The starting design is a nanobody that lies against a mostly helical face of the bacterial ribonuclease VapC, using both its CDR loops and its framework.

Target sequence: MIHLDTSVLVDALTGPRRSARALRRAIEQGERILLSTLVVYEWLRGPRSDEELAAQEALFPRESAVAFGREEAALAATLYRAVRRPRGREIDLAVAACAITHGAQFWTLNSEDFRDVPELALFAPGGA

Starting nanobody: EVQLVESGGGLVQAGGSLRLSCAASGSISSFLFAGWYRQAPGKQRVVVASIRSDGITFYSNSVKGRFTISRDNAKNTVYLQMNSLKPEDTAVYYCWLFDVDFENYWGQGTQVTVSS

Predicted structure:
């Protein structure tokens, strides 16, 4: 089970789509891919074309997104107090909390920004 | 190049049924997803139903229990059985295919009109 960060979703579906091959492999291997409603929020507030929105809805319909609920809120607050430099990372820590509460590996292009997050398992796509 | 051709749309009274078909000119066995979107005038295209290459299905909440997606790989065809149709189901229905290279292919659309 893999929870996508917004960075991977954007990098897979927009521009040169550099993450598309790795995402395809994960899907073909039968991996369950999660988006939280926070990732959906970040995706939709950005400059997306109709084709990019269609691709996102085909792969990861908004109706299937996992909620940021009471457990995630409590954990996100704990993570905020635990990391050294939490300021400006509020959404990142909330998304990480969603991955942790679902027992998912977290897939991000910004893995260095998450190495200090306790209990977060980072996903490393095979072969770069 | 894959080309998609929809058929089966039309005018139907509320409570009626239609079956949409989508024939692919190329091989659809190389797709990740196939399915149906719909678009009402002035609205965005929204997913109605999809089927993954391994047979896993998705239905939007607005159509669950009323619509059924299926595929026939031998005919390169995707079907949408639409039962208990409502006026709010009125839209242009698009077949789509999302291939292994993350490219979208769209049909030209077929009009479905549900009269009260």
């Amino acid at each position: 089970m893999i929870h996508l960060d917004t960075s991977v979703l954007v990098d897979a579906l927009t521009g040169p789509r550099r993450s598309a091959r790795a995402l395809r492999r994960a899907i073909e291997q039968g991996e369950r891919i999660l988006l939280s409603t926070l990732v959906v929020y970040e995706w939709l507030r950005g400059p997306r074309s109709d084709e990019e929105l269609a691709a996102q809805e085909a792969l990861f319909p908004r109706e299937s997104a996992v909620a940021f609920g009471r457990e995630e809120a409590a954990l996100a607050a704990t993570l905020y107090r635990a990391v050294r430099r939490p300021r400006g990372r509020e959404i990142d820590l909330a998304v990480a909390a969603c991955a942790i509460t679902h027992g998912a590996q977290f897939w991000t292009l910004n893995s260095e920004d998450f190495r200090d997050v306790p209990e977060l398992a980072l996903f490393a796509p095979g072969g770069a | 190049e894959v080309q998609l051709v929809e058929s089966g749309g039309g005018l139907v009274q509320a409570g009626g049924s239609l079956r949409l078909s989508c024939a692919a000119s190329g091989s659809i066995s190389s797709f990740l997803f196939a399915g149906w979107y719909r678009q009402a005038p002035g609205k965005q295209r929204v997913v109605v139903a999809s089927i993954r290459s391994d047979g896993i299905t998705f239905y939007s909440n607005s159509v669950k229990g009323r619509f059924t997606i299926s595929r026939d790989n031998a005919k390169n065809t995707v079907y949408l059985q639409m039962n208990s149709l409502k006026p709010e189901d009125t839209a242009v229905y698009y077949c789509w295919l999302f291939d292994v290279d993350f490219e979208n292919y769209w049909g030209q659309g077929t009009q479905v009109t549900v009269s009260s």

All structures and effects on binding here are computed, not measured. Numbering runs sequentially along each chain, following no antibody scheme.

In CDR3, Phe102 nestles among the target's Leu13, Ala20, Leu23, Arg24 and Leu59. The binder's Phe33, Trp96, Phe98 and Trp106 cover a nonpolar patch formed by target Ala54, Ala55, Ala58 and Leu59, while framework Tyr37 hydrogen-bonds to the backbone there. Each round mutates the parent sequence, meaning the best design so far.

## Round 1: Leu32

The Leu32→Lys mutant is predicted to bind less avidly than the parent sequence. In CDR1, Leu32 rests against the target's Arg24 and Glu28. Lysine might pair with the glutamate, but it also brings positive charge near the arginine. The mutant has no reliable placement, so repulsion is only a possible explanation.

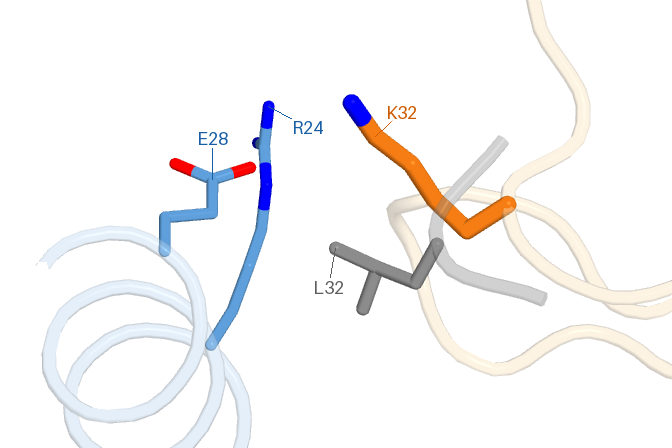
Leu32→Lys beside target Arg24 and Glu28, with the old side chain gray, the new one orange and target residues blue. These views use one predicted model apiece and draw its polar contacts as dashes; some don't hold up in repeat predictions, and the text doesn't count them.

## Round 2: Phe33, Phe98 and Val100

The variant with Phe33→Leu, Phe98→Asp and Val100→Thr is a weaker predicted binder. In the parent sequence, both phenylalanines touch target Leu59, and Val100 meets target Arg24. The new contacts are uncertain. Burying aspartate against a nonpolar patch is plausibly costly, but its effect is not isolated.

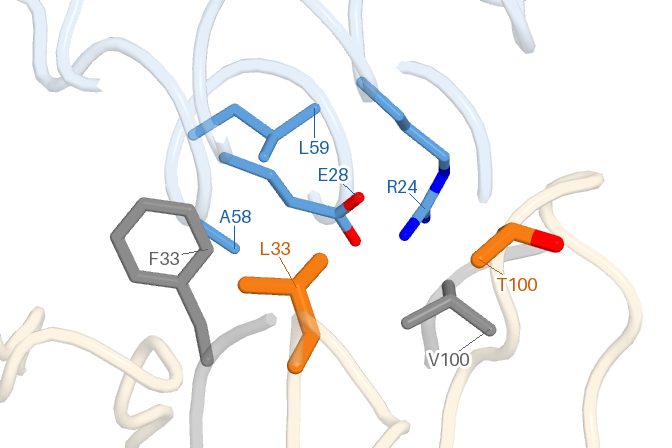
Val100→Thr and Phe33→Leu with target Arg24, Glu28, Ala58 and Leu59.

## Round 3: Phe58

Next comes Phe58→Lys, and the prediction is reduced binding. This CDR2 ring lies on target Pro61, a common pairing of aromatic and proline rings. Lysine probably cannot replace that flat surface, though its own position is unresolved.

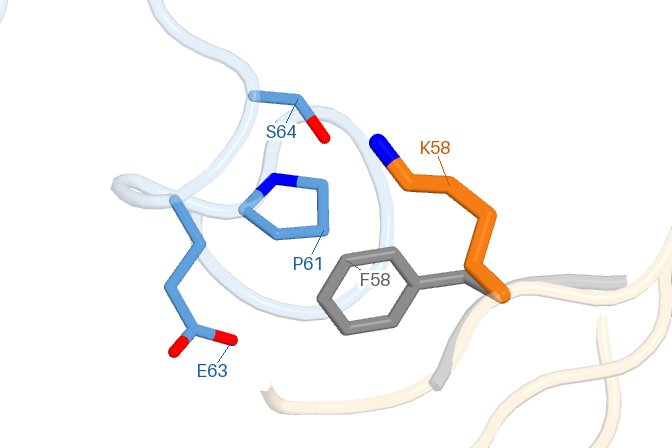
Phe58→Lys laid onto the earlier design's pose, near target Pro61, Glu63 and Ser64.

## Round 4: Leu32, Phe33 and Phe98

With Leu32→Val, Phe33→Trp and Phe98→Leu, the binder is expected to bind less avidly. The original side chains cover target Arg24, Glu28, Ala55 and Leu59. All the replacements are hydrophobic, which suggests a problem of shape, but there is no dependable pose and no single mutation can be blamed.

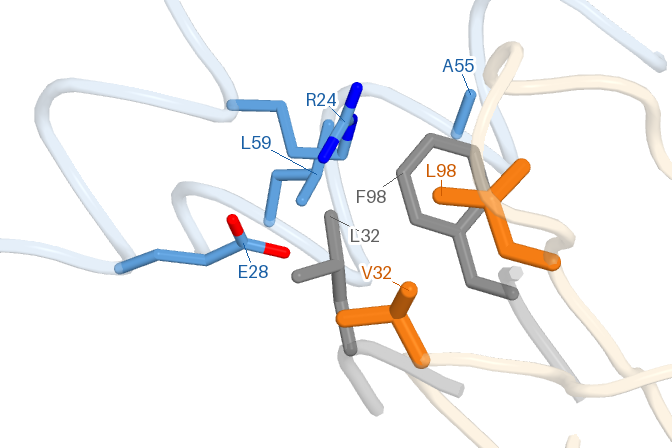
Phe98→Leu and Leu32→Val with target Arg24, Glu28, Ala55 and Leu59.

## Round 5: Leu32, Phe33 and Asn104

The mutant carrying Leu32→Met, Phe33→Leu and Asn104→Arg should, by prediction, bind less avidly. It reshapes the CDR1 packing and puts a long, charged side chain where Asn104 only grazes target Glu51 and Ala55. Whether arginine reaches that glutamate is unclear, and the effects cannot be separated.

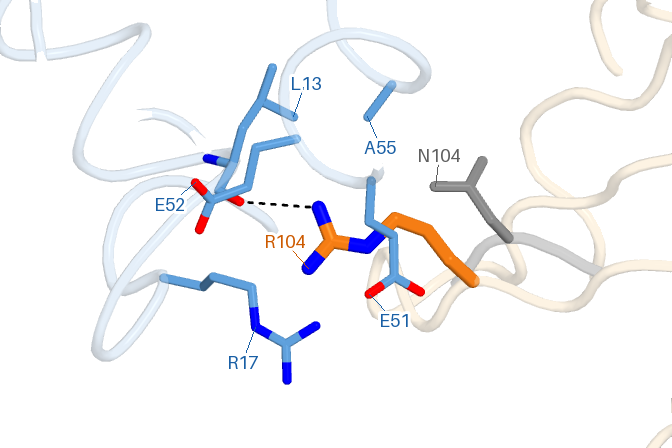
Asn104→Arg near target Arg17, Glu51, Glu52 and Ala55.

## Round 6: Phe33

On its own, Phe33→Trp gives a weaker predicted binder. Phenylalanine sits against target Leu59, and the larger indole may not fit there, although the mutant cannot be placed with confidence. The starting design is still the parent sequence.

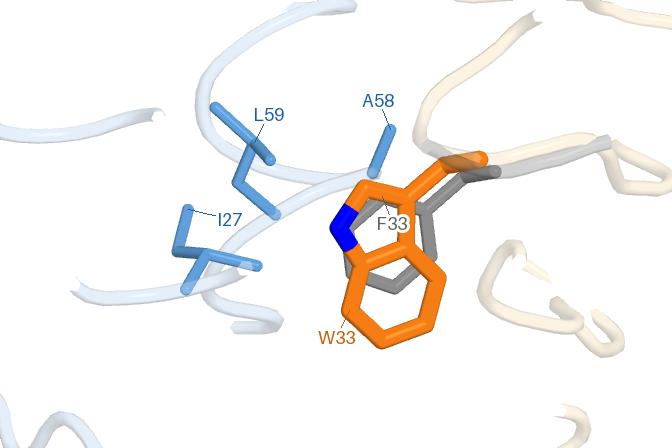
Phe33→Trp with target Ile27, Ala58 and Leu59.

## Round 7: Leu32

For Leu32→Phe, the prediction is enhanced binding. The ring keeps leucine's contacts with target Arg24 and Glu28 and also reaches Ile27 and Leu59. Elsewhere, binder Asn104 settles against target Glu51. Covering more nonpolar surface is the likely benefit, and Phe32 is carried forward.

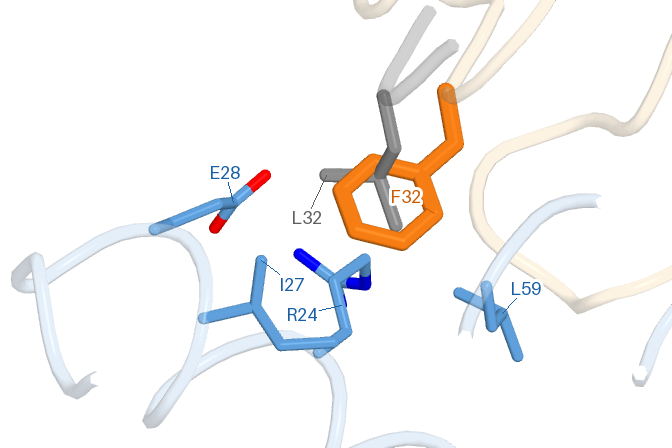
Leu32→Phe among target Arg24, Ile27, Glu28 and Leu59.

## Round 8: Phe32

With Phe32→Gly, the binder is predicted to bind far less avidly. Glycine has no side chain to offer target Arg24, Ile27, Glu28 or Leu59, and no trustworthy pose emerges. Lost packing and a more flexible CDR1 could both contribute.

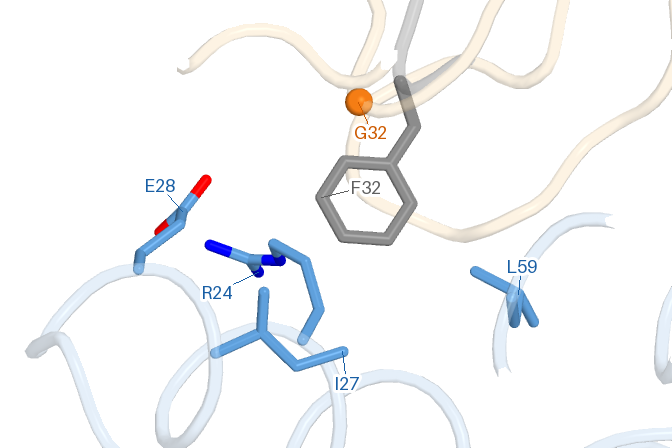
Phe32→Gly with target Arg24, Ile27, Glu28 and Leu59.

## Round 9: Phe33, Trp96 and Glu103

The mutant combining Phe33→Ile, Trp96→Tyr and Glu103→Arg is expected to bind far more avidly than the parent sequence. Ile33 keeps the contacts with target Ala58 and Leu59, while Tyr96 touches target Ala54 as well as Ala58. Binder Trp106 gains a hydrogen bond to target Glu51.

Position 103 gives up its salt bridge with target Arg17, which the new arginine only brushes, so that bridge appears dispensable here. Smaller side chains may let the helix sit closer, but no mutation can take individual credit. All three join the parent sequence.

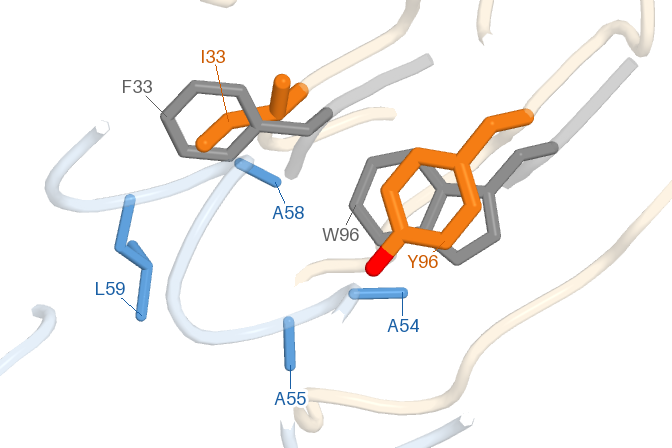
Trp96→Tyr and Phe33→Ile against target Ala54, Ala55, Ala58 and Leu59.

## Round 10: Arg52

The Arg52→Lys variant is a weaker predicted binder. In CDR2, arginine leans on target Ile27, whereas lysine scarcely reaches Ile27 or Leu59. A new hydrogen bond from binder Asn104 to target Glu51 does not compensate. Since the charge is unchanged, arginine's reach and flat end probably matter.

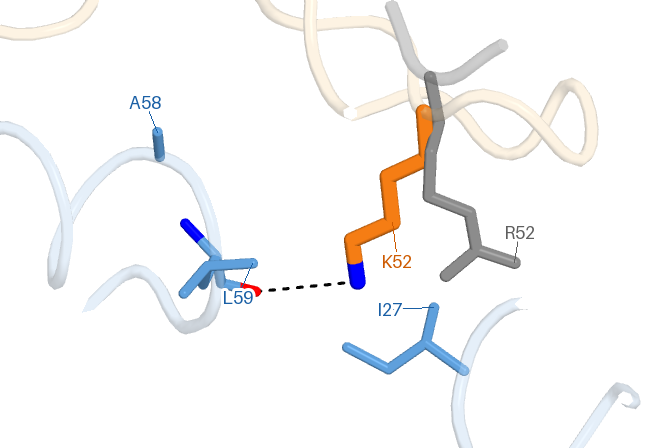
Arg52→Lys near target Ile27, Ala58 and Leu59.

## Round 11: Ile33

Consider Ile33→His, for which predicted binding falls sharply. Histidine keeps contact with target Leu59 but loses Ala58. Despite some new contacts elsewhere, hydrogen bonds disappear between binder Tyr37 and the target's Ala58 backbone, and between binder Trp106 and target Glu51. A polar ring seems poorly suited to this nonpolar spot.

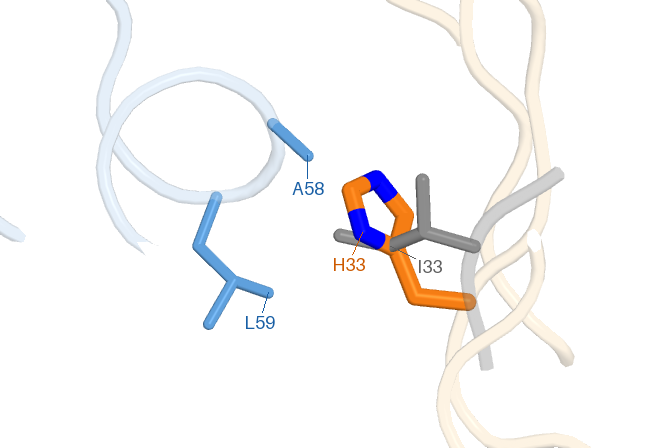
Ile33→His beside target Ala58 and Leu59.

## Round 12: Phe98

With Phe98→Leu, the binder is predicted to bind far more avidly. Leucine touches the same target residues, Ala55 and Leu59, while binder Asn104 gains hydrogen bonds to the side chain and backbone of target Glu51. Less bulk may let CDR3 seat better. Leu98 is carried forward.

This mutation also appears in the losing combination of round 4, on an earlier parent sequence. A group's outcome need not apply to each member.

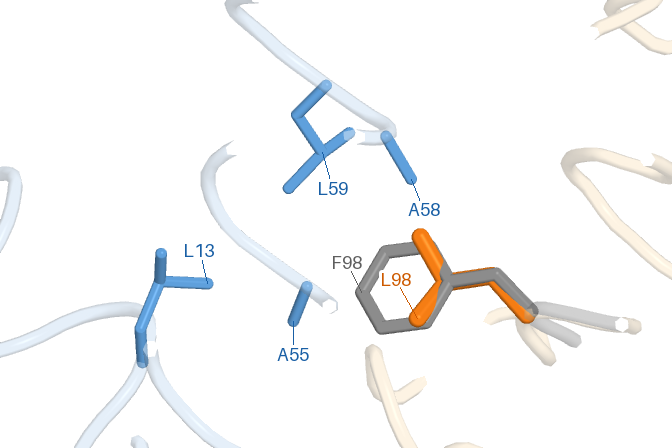
Phe98→Leu with target Leu13, Ala55, Ala58 and Leu59.

## Round 13: Phe32

The Phe32→Leu mutant is expected to bind about as well as the parent sequence. Leucine retains only the contact with target Arg24, and some contacts elsewhere are lost. However, binder Ser50, Arg52 and Asn61 gain hydrogen bonds to the target, which may offset this. The ring's advantage in round 7 thus seems to depend on its surroundings. Phe32 stays.

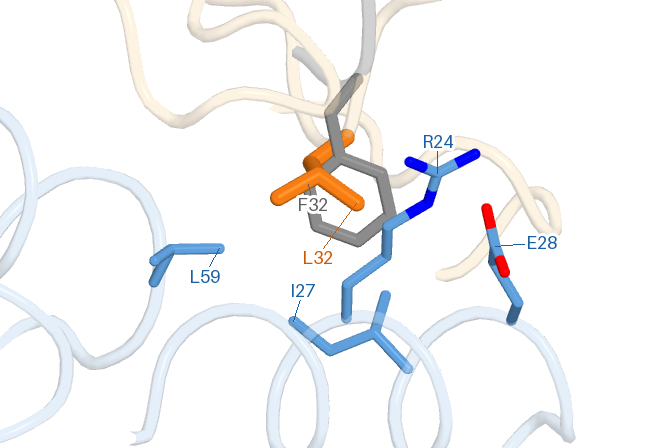
Phe32→Leu with target Arg24, Ile27, Glu28 and Leu59.

## Round 14: Tyr96

The Tyr96→Arg variant is a much weaker predicted binder. Tyrosine rests on target Ala58, while arginine makes only glancing contact with Ala54 and Ala58. Binder Tyr37 also loses packing and a backbone hydrogen bond there, and binder Val47 leaves target Glu57. Alanines offer a charge no partner, which probably explains the disruption.

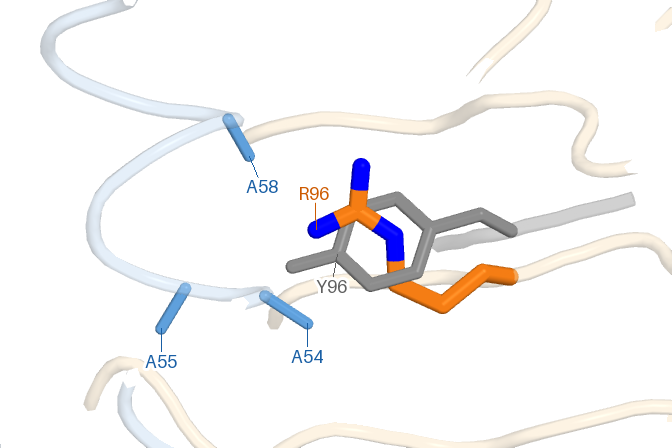
Tyr96→Arg facing target Ala54, Ala55 and Ala58.

## Round 15: Phe32, Leu98 and Phe102

Take Phe32→Tyr, Leu98→Ile and Phe102→Leu together: predicted binding is greatly reduced. On the target, Ile27 loses contact with binder position 32, Leu59 with position 98, and Leu23 and Arg24 with position 102. Binder Tyr37, Asn104 and Trp106 also lose hydrogen bonds. Packing thins at every mutated site, so the cause may be shared.

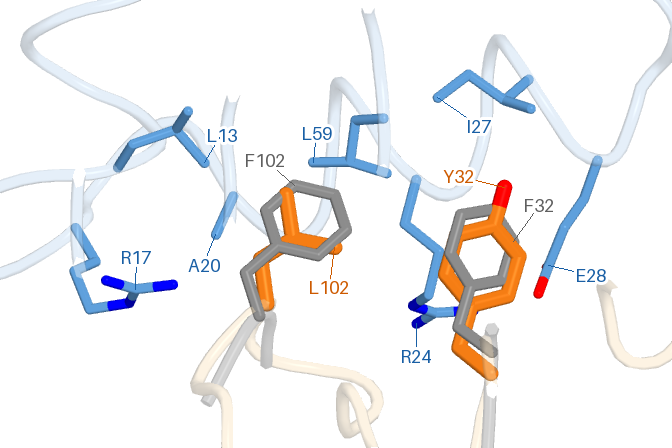
Phe102→Leu and Phe32→Tyr with target Leu13, Ala20, Arg24, Ile27 and Leu59.

## Round 16: Asn104

With Asn104→Ser, the binder is predicted to bind much as before. The shorter serine gives up asparagine's hydrogen bonds to target Glu51, while binder Tyr96 gains contact with target Ala54. Those bonds may be worth little, which cautions against crediting them for round 12. Asn104 is retained.

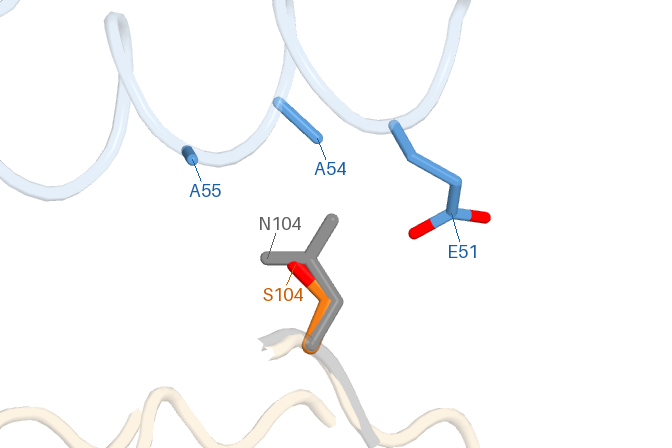
Asn104→Ser near target Glu51, Ala54 and Ala55.

## Round 17: Tyr59

The Tyr59→Phe mutant is expected to bind about as the parent sequence does. Either ring only skims target Glu63, so the hydroxyl probably contributes little to the interface. The binder keeps Tyr59.

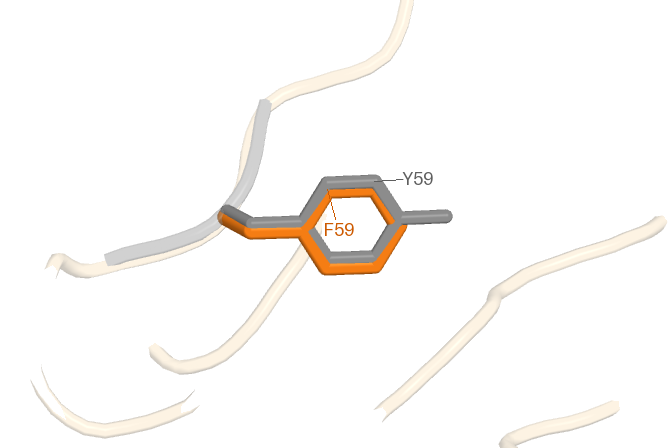
Tyr59→Phe, with no target residue close enough to be drawn.

## What the target wants

The best design comes from round 12 and carries Leu32→Phe, Phe33→Ile, Trp96→Tyr, Phe98→Leu and Glu103→Arg. It is predicted to bind far better than the start, with a confidently modelled interface.

Final sequence: EVQLVESGGGLVQAGGSLRLSCAASGSISSFFIAGWYRQAPGKQRVVVASIRSDGITFYSNSVKGRFTISRDNAKNTVYLQMNSLKPEDTAVYYCYLLDVDFRNYWGQGTQVTVSS

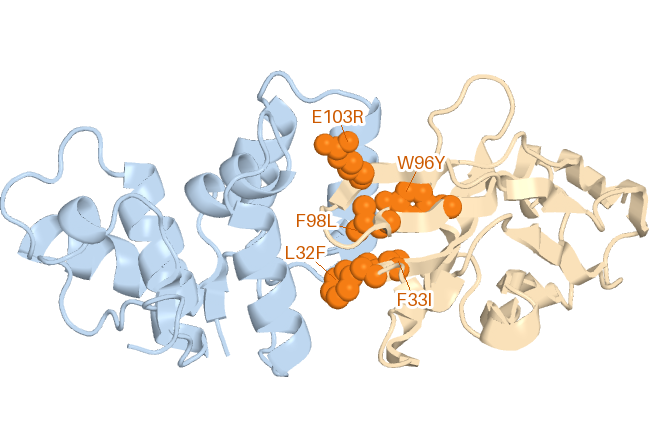
The final complex, with the target pale blue, the binder pale orange and side chains that differ from the start as orange spheres.

The predictions favor closely fitted, uncharged side chains over the target's Ala54, Ala55, Ala58 and Leu59. In the binder, that means leucine rather than phenylalanine at 98, along with isoleucine at 33 and tyrosine at 96, whose benefit is seen only in combination. Toward target Arg24 and Ile27, they favor Arg52 and a substantial hydrophobic residue at 32, either phenylalanine or, in the final background, leucine.

The binder's Phe58 is best left on target Pro61. Its Phe102 packs broadly, though it is never mutated alone, and its Tyr37 and Trp106 supply framework hydrogen bonds. Positions 59 and 104 tolerate conservative changes, and a salt bridge from 103 appears unnecessary.

The predictions disfavor lysine at 32, 52 or 58 and tryptophan at 33. Among single mutations, they weigh most heavily against glycine at 32, histidine at 33 and arginine at 96.